Biochemist: The target is a thioredoxin-like fold domain-containing protein from Candidatus Roizmanbacteria.

Target sequence: MIQIQFLTAPGCSECEQAKAVFQEVKRKFPDLKLQIKEVDITTLKGLELAIKHSVLSNPGVIINGELFSSGSLDKEKFISKILSL

Starting minibinder: SSEAEEFFDEIKEIIREVVKENPEALETVKREIDQGGSILIAVVKPYHPNVSSPEVIDKFREIVREIEQ

Modelled complex:
Amino acid sequence: MIQIQFLTAPGCSECEQAKAVFQEVKRKFPDLKLQIKEVDITTLKGLELAIKHSVLSNPGVIINGELFSSGSLDKEKFISKILSL
Amino acid sequence: SSEAEEFFDEIKEIIREVVKENPEALETVKREIDQGGSILIAVVKPYHPNVSSPEVIDKFREIVREIEQ
């Protein structure tokens, strides 16, 4: 089980692009167990999570408790990382 | 208002607690302030729309100063 915390904000176009990447990966690799939890960075809980990982930007992608990216999600780097776990 | 002050006090305590375990968290907040603070404003405005964006940023600067002391 791969745990992803996905820091989002309302109206974030790069966040929608990241969601599309997640859906594509689920389609291409249906046997991968991805658990994605969206956390709104503009809530107090989201703010806490973001600063804990030294990131205050959206989208933020945290994989198994480790910051993977902030800003636009690179599909090929994400797939490479997920397959290495 | 006193409700807004309580909200900022809650934010301050959250940041203070995170900084205890993650000292870099304070620099992350300072960097966001320097970049215009759009995420910090977005945290506050839905709950306290009458607090102006410059005032939100000033409050976060104050929080940073208090935690650095």
């Amino acid at each position: 089980m791969i745990q992803i915390q996905f820091l989002t904000a309302p109206g974030c176009s790069e966040c929608e692009q990241a969601k599309a990447v997640f859906q594509e990966v689920k389609r291409k690799f249906p046997d991968l167990k991805l658990q994605i939890k969206e956390v709104d960075i503009t809530t107090l809980k989201g703010l806490e999570l973001a600063i804990k990982h030294s990131v205050l930007s959206n989208p933020g992608v945290i994989i198994n408790g480790e910051l993977f990216s902030s800003g636009s999600l690179d599909k090929e780097k994400f797939i490479s990382k997920i397959l290495s776990l | 208002s006193s409700e807004a002050e309580e909200f900022f006090d809650e934010i301050k305590e959250i940041i203070r607690e995170v900084v205890k375990e993650n000292p870099e968290a304070l620099e992350t907040v300072k960097r966001e302030i320097d970049q215009g603070g759009s995420i910090l404003i977005a945290v506050v405005k839905p709950y306290h729309p009458n607090v102006s964006s410059p005032e939100v940023i000033d409050k976060f600067r104050e929080i940073v100063r208090e935690i650095e002391q």

Structural biologist: Every structure and binding effect here comes from computation rather than measurement.

Biochemist: The first mutant combines N22F and V43A. The binder's Asn22, in a loop, rests against target Lys52, and its Val43, in helix 3, against target Thr42. Should this count as a gain of binding?

Structural biologist: No, it is predicted to lose a great deal, and the binder can't be placed reliably. Alanine may leave a gap, or phenylalanine may crowd the loop. We keep the starting design.

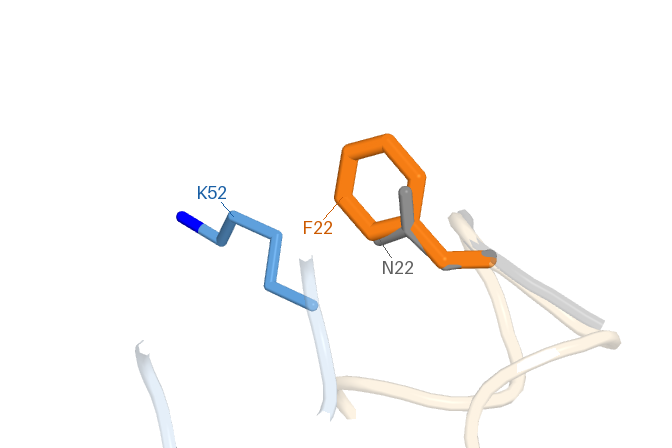
N22F near target Lys52, overlaid on the earlier pose, with the old side chain gray, the new one orange and the target's residues blue. These views use one predicted model apiece and draw its polar contacts as dashes; the text goes by what most predictions agree on, which may be fewer bonds.

Biochemist: Binder Phe7, in helix 1, touches target Leu44, while binder Ile39, in helix 3, meets target Ile41 and Leu56. Would F7A with I39D strengthen the grip?

Structural biologist: No, the predicted grip weakens. The binder sits differently, with Ala7 off the target and Asp39 against target Leu44. Both mutations remove hydrophobic bulk, and a carboxylate probably suits these greasy neighbours poorly.

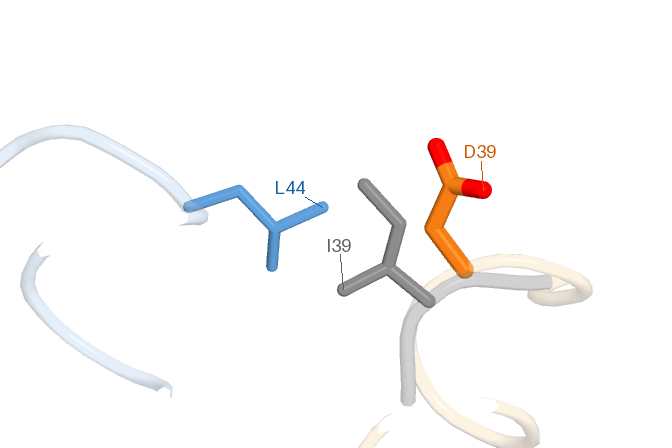
I39D and target Leu44, with the old binder superimposed on the new pose.

Biochemist: Binder Ile14, in helix 1, lies against target Leu44 and Glu48, and the loop residue His48 of the binder has no lasting target contact. I say I14T with H48F impairs recognition. True?

Structural biologist: Not true; predicted recognition improves, and this becomes the running best. Thr14 keeps the same partners, Phe48 stays off the target, and binder Phe7 loses its hold on Leu44. The contacts don't explain the gain or show which mutation supplies it.

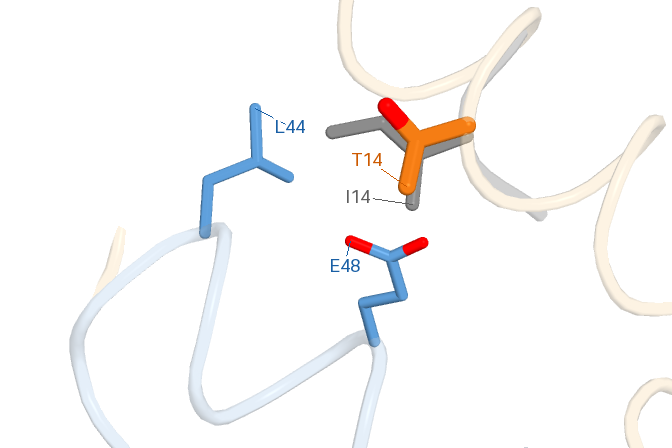
I14T beside target Leu44 and Glu48.

Biochemist: Now V18D and V43Y. Binder Val18, in helix 1, nestles among target Glu48, Ile51 and Lys52, and Val43 meets target Thr42 and Thr43. Is this stronger or weaker than the running best?

Structural biologist: Much weaker in the prediction, with no trustworthy placement. Aspartate would put negative charge beside Glu48 and the nonpolar Ile51, and tyrosine may be too big for a valine's space. Either could be responsible.

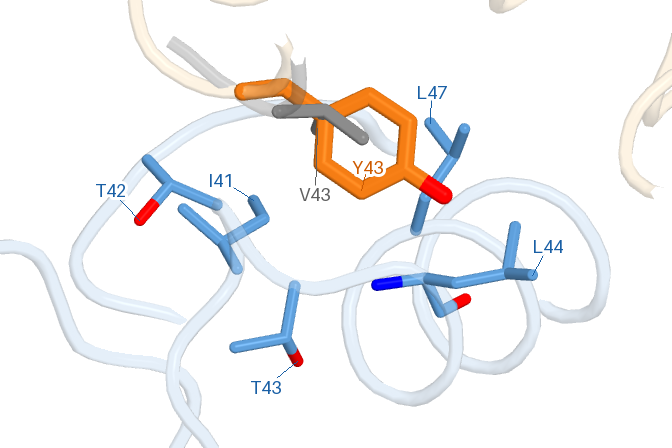
V43Y overlaid on the earlier pose, with target Ile41, Thr42, Thr43, Leu44 and Leu47.

Biochemist: Binder Ile11, in helix 1, contacts target Leu44, and binder Leu40, in helix 3, grazes target Leu47 and Leu56. Assess whether I11E with L40E damages binding.

Structural biologist: It does; predicted binding suffers badly, and no dependable complex emerges. Burying charges against leucines costs them their water without supplying a partner. The glutamates may also unsettle the binder's own core.

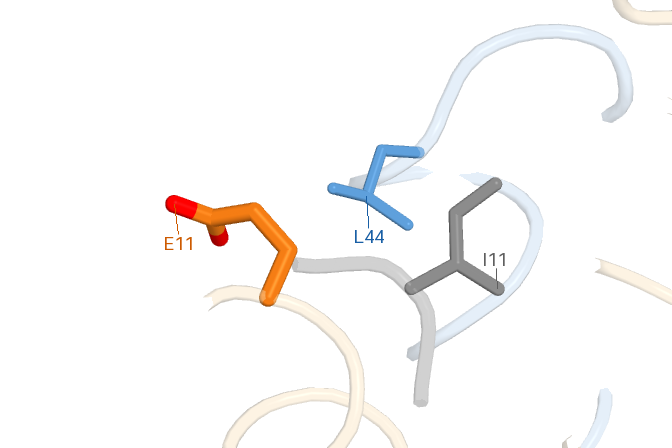
I11E near target Leu44, superimposed on the earlier pose.

Biochemist: In the binder's helix 2, Glu24 hydrogen-bonds to target Ser54 and Glu32 leans on target Leu56. What's the likely effect of E24M with E32D?

Structural biologist: Likely a loss in binding. Met24 leaves the target, and Asp32 only brushes Leu56, perhaps because it offers less aliphatic chain than glutamate. Binder Thr14 also loses its contacts. New hydrogen bonds from binder Thr28 to Ser54, and from Asn22 to the target's Lys52 backbone, apparently don't compensate.

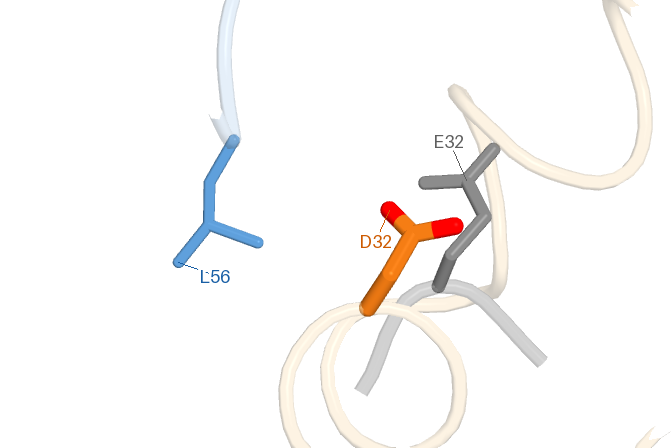
E32D next to target Leu56.

Biochemist: Next are E32L and S38G. Binder Glu32 rests on target Leu56, and Ser38, in helix 3, has no regular partner on the target. Should this be considered a gain-of-binding mutant?

Structural biologist: Yes, the predicted gain is large, and it becomes the running best. Leu32 lies against Leu56, now joined by binder Arg31, while binder Ile39 lets go of it. Binder Thr28 hydrogen-bonds to target Ser54, and Leu40 settles against target Leu47. Replacing a charge with a hydrophobe beside Leu56 plausibly helps, though Gly38 could contribute without touching the target.

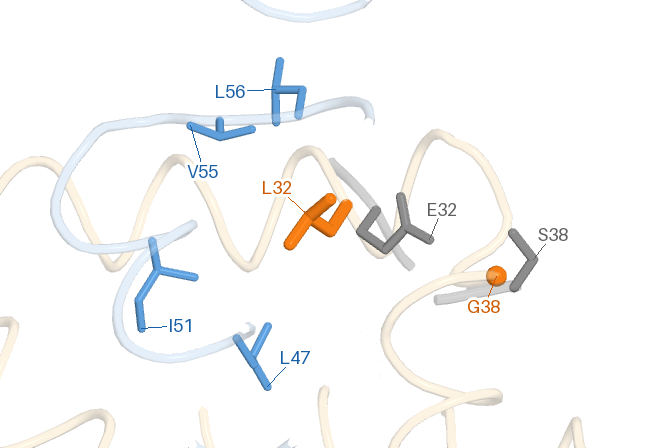
E32L and S38G, with target Leu47, Ile51, Val55 and Leu56.

Biochemist: Neither binder Leu26, in helix 2, nor Pro46, in helix 3, consistently reaches the target. Would L26I with P46A tighten the grip?

Structural biologist: No, predicted binding stays roughly where it was. Ile26 remains out of contact and Ala46 just skims target Thr42, probably too lightly to matter. Neither is kept.

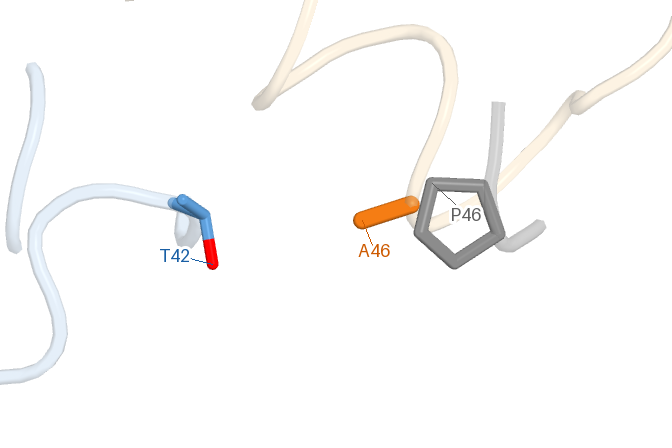
P46A near target Thr42.

Biochemist: Binder Ala4 and Asp9 are in helix 1, both clear of the target. Suppose I claim that A4E with D9E impairs recognition. True?

Structural biologist: Not true; recognition is predicted to hold steady. Neither glutamate engages the target, which probably explains why they are tolerated. The running best stands.

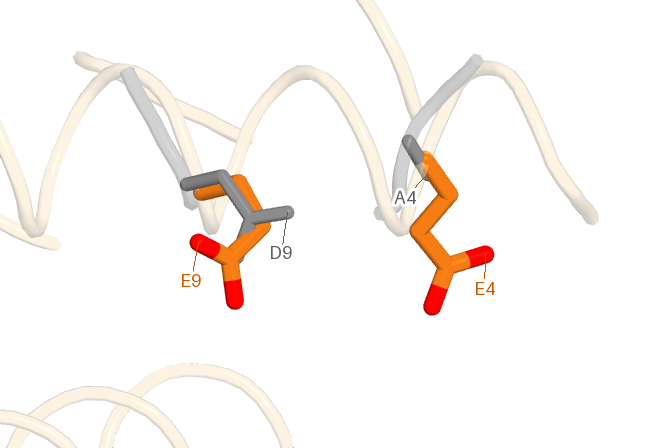
A4E and D9E, with no target residue close enough to draw.

Biochemist: Take D9E again, now with T14V. Binder Asp9 is off the interface, and Thr14 touches target Leu44 and Glu48. Stronger or weaker than the running best?

Structural biologist: Neither; it is predicted to be about on par, and isn't adopted. Glu9 makes no contact, and Val14 keeps both partners. Valine resembles threonine in shape, so the hydroxyl seems dispensable.

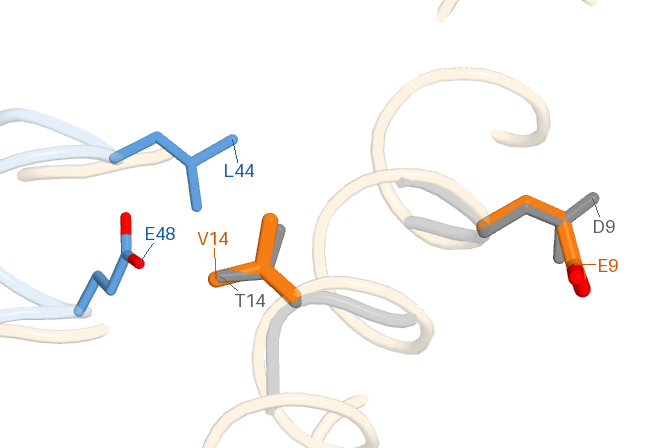
T14V and D9E, with target Leu44 and Glu48.

Biochemist: Binder Leu32 sits against target Leu56, and Ala42, in helix 3, against target Thr42. Does L32H with A42L damage binding?

Structural biologist: It does; predicted binding suffers. His32 keeps Leu56 and hydrogen-bonds to the target's Val55 backbone, while Leu42 only grazes target Ile41, Thr42 and Asn58. Binder Thr14 and Leu40 lose contacts, although others form. The bulkier residue at 42 may shift the fit, or histidine may suit Leu56 less well.

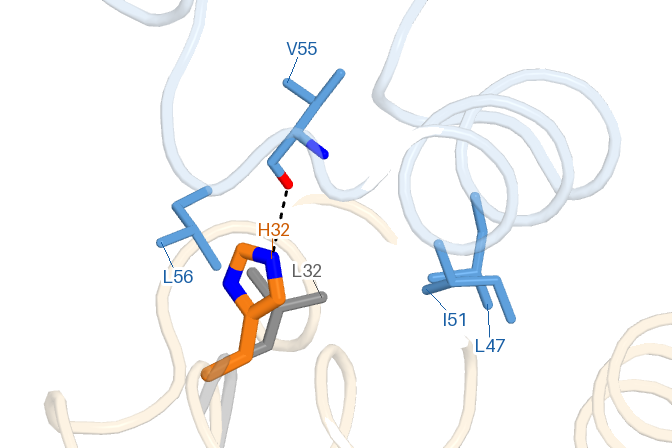
L32H with target Leu47, Ile51, Val55 and Leu56.

Biochemist: What's the likely effect of T14V with I33L? Binder Thr14 meets target Leu44 and Glu48, and Ile33, in helix 2, has no stable target contact.

Structural biologist: Likely no real change, so the running best stays. Val14 again holds the same partners and Leu33 gains none, supporting the idea that shape matters more than polarity at position 14.

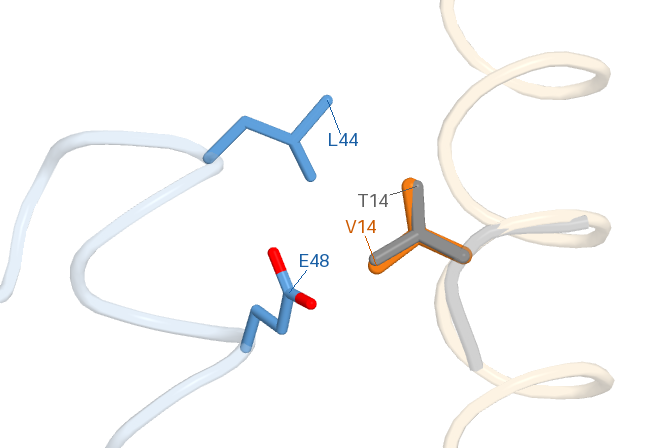
T14V alongside target Leu44 and Glu48.

Biochemist: In the binder's helix 1, Glu10 touches target Leu44 and Ile15 touches target Ile51. Should E10M with I15L count as gaining binding?

Structural biologist: No, it is predicted to lose heavily. Both new residues keep those partners, but binder Thr14 loses Leu44 and Val18 loses Ile51. The altered shapes may nudge the helix out of its close fit, though I can't separate the mutations.

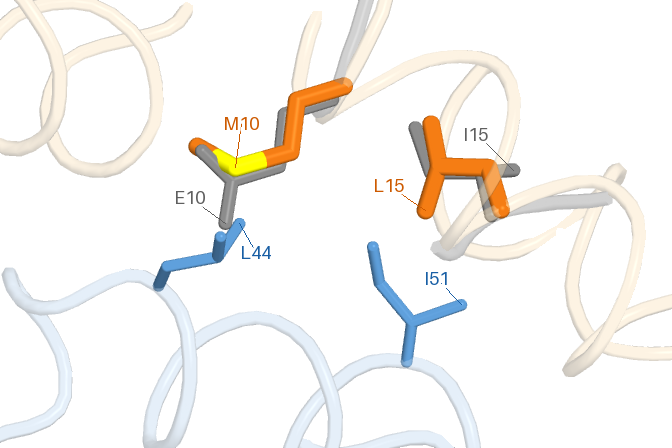
E10M and I15L with target Leu44 and Ile51.

Biochemist: Binder Asn22 now only brushes target Lys52, and Arg31, in helix 2, lies against target Leu56. Would N22A with R31E strengthen the grip?

Structural biologist: No, the modelled grip is about the same, and neither is kept. Ala22 still brushes Lys52, and Glu31 still meets Leu56. That contact probably uses the side chain's aliphatic stem, whichever charge it carries.

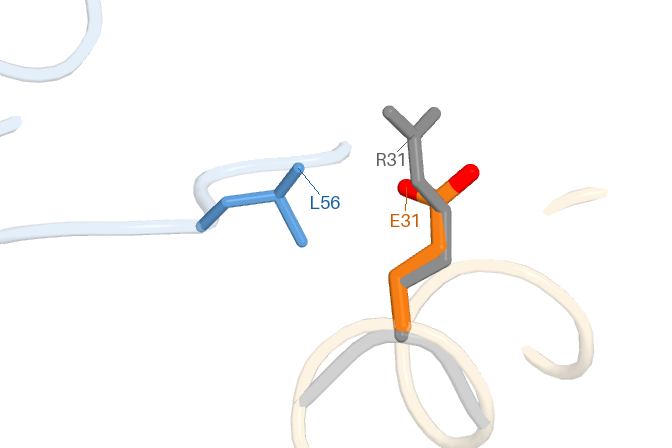
R31E beside target Leu56.

Biochemist: Binder Glu24 lightly touches target Ser54, and Leu32 rests on target Leu56. My statement is that E24L with L32I impairs recognition. True?

Structural biologist: True, predicted recognition is severely impaired. Leu24 leaves the target and binder Ala25 loses target Ile51, although Ile32 still reaches Leu56. Isoleucine branches nearer the backbone and may fit helix 2 less well, or losing the polar Glu24 may be the cost.

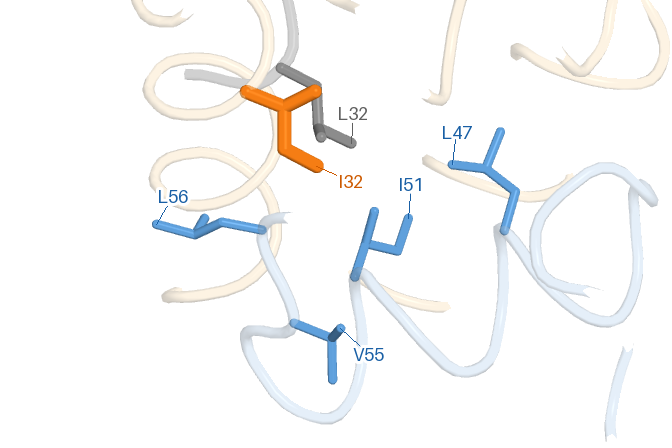
L32I with target Leu47, Ile51, Val55 and Leu56.

Biochemist: Binder Phe7 grazes target Leu44, and Ala42 sits against target Thr42. Is the F7N and A42I mutant stronger or weaker than the running best?

Structural biologist: Far weaker, by prediction. Asn7 makes no contact, and Ile42 only skims target Ala9, Ile41, Thr42 and Asn58. Binder Leu40 loses target Leu47, and Val43 loses Thr42 and Thr43. As with leucine, extra bulk at 42 may displace helix 3, but removing Phe7 could also disturb the fold.

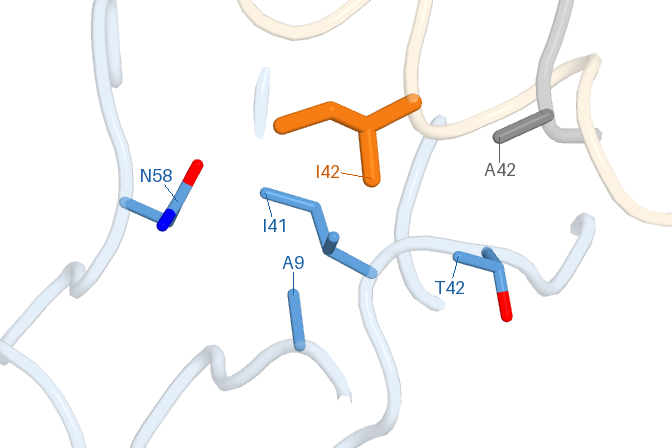
A42I with target Ala9, Ile41, Thr42 and Asn58.

Biochemist: Binder Val29, in helix 2, contacts target Ile51, and Ile39 contacts target Ile41. Assess whether V29T with I39S harms binding.

Structural biologist: It does; computed binding drops. Thr29 keeps only a faint touch on Ile51, Ser39 disengages, and binder Val43 loses target Leu47. Both mutations offer hydroxyls where the target's isoleucines presumably prefer hydrocarbon.

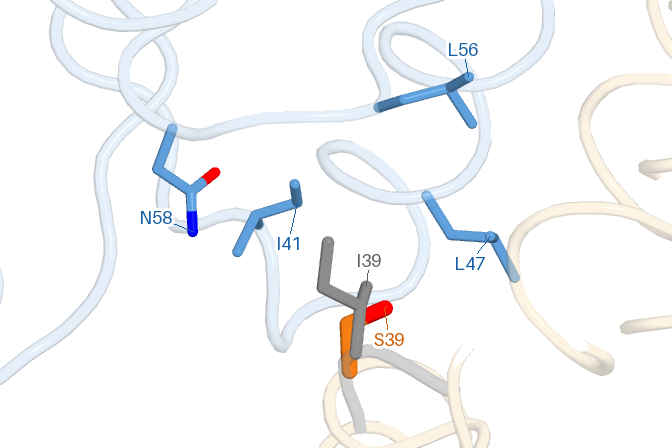
I39S with target Ile41, Leu47, Leu56 and Asn58.

Biochemist: Binder Val18 lies among target Glu48, Ile51 and Lys52, and Gln35, in helix 2, brushes target Leu56. What's the likely effect of V18K with Q35L?

Structural biologist: Likely a large loss in binding. Lys18 retains only Ile51, with no pairing to Glu48, and binder Thr14 loses target Leu44. Leu35 still just brushes Leu56. Mutants with either charge at 18 fare badly, suggesting a site for a compact nonpolar residue, though neither change comes alone.

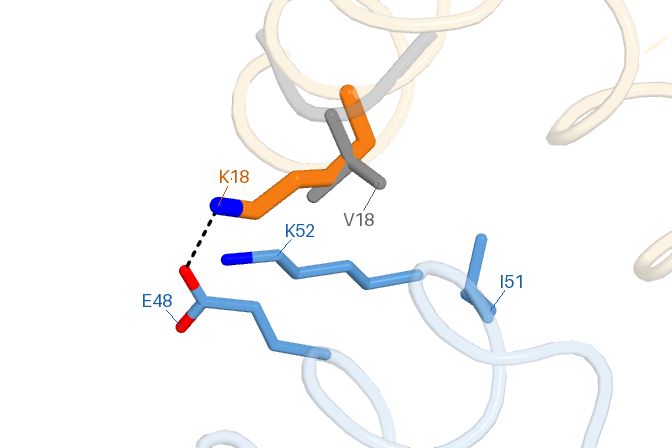
V18K with target Glu48, Ile51 and Lys52.

Biochemist: Which design comes out best overall?

Structural biologist: The one carrying I14T, H48F, E32L and S38G. It is predicted to bind far better than the start, with a confidently modelled interface.

Final sequence: SSEAEEFFDEIKETIREVVKENPEALETVKRLIDQGGGILIAVVKPYFPNVSSPEVIDKFREIVREIEQ

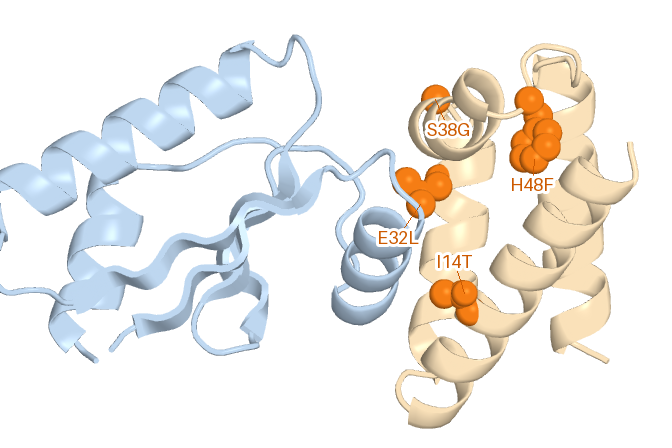
The final complex, with the target pale blue, the binder pale orange and side chains that differ from the start as orange spheres.

Biochemist: So what does this target want from a binder?

Structural biologist: The predictions favor close hydrophobic cover of the target's Leu44, Leu47, Ile51 and Leu56, and of its Ile41 to Thr43 loop. On the binder, that means Ile11 at Leu44, with Glu10 and a threonine or valine at 14 alongside. Ile15, Val18, Ala25 and Val29 surround Ile51, and Thr28 hydrogen-bonds to Ser54. Leucine at 32 covers Leu56, while 31 appears to accept either charge. Ile39, a small Ala42 and Val43 meet the loop, and Leu40, Val43 and Phe60 cover Leu47.

Since the mutations come in pairs, individual preferences are inferences. Still, the predictions argue against charges at 11, 18, 39 and 40, polar replacements at 29 and 39, bulk at 42, and resizing Val43. They also favor keeping Phe7 and Glu24, and caution that even swapping leucine and isoleucine at 15 or 32 may spoil the fit.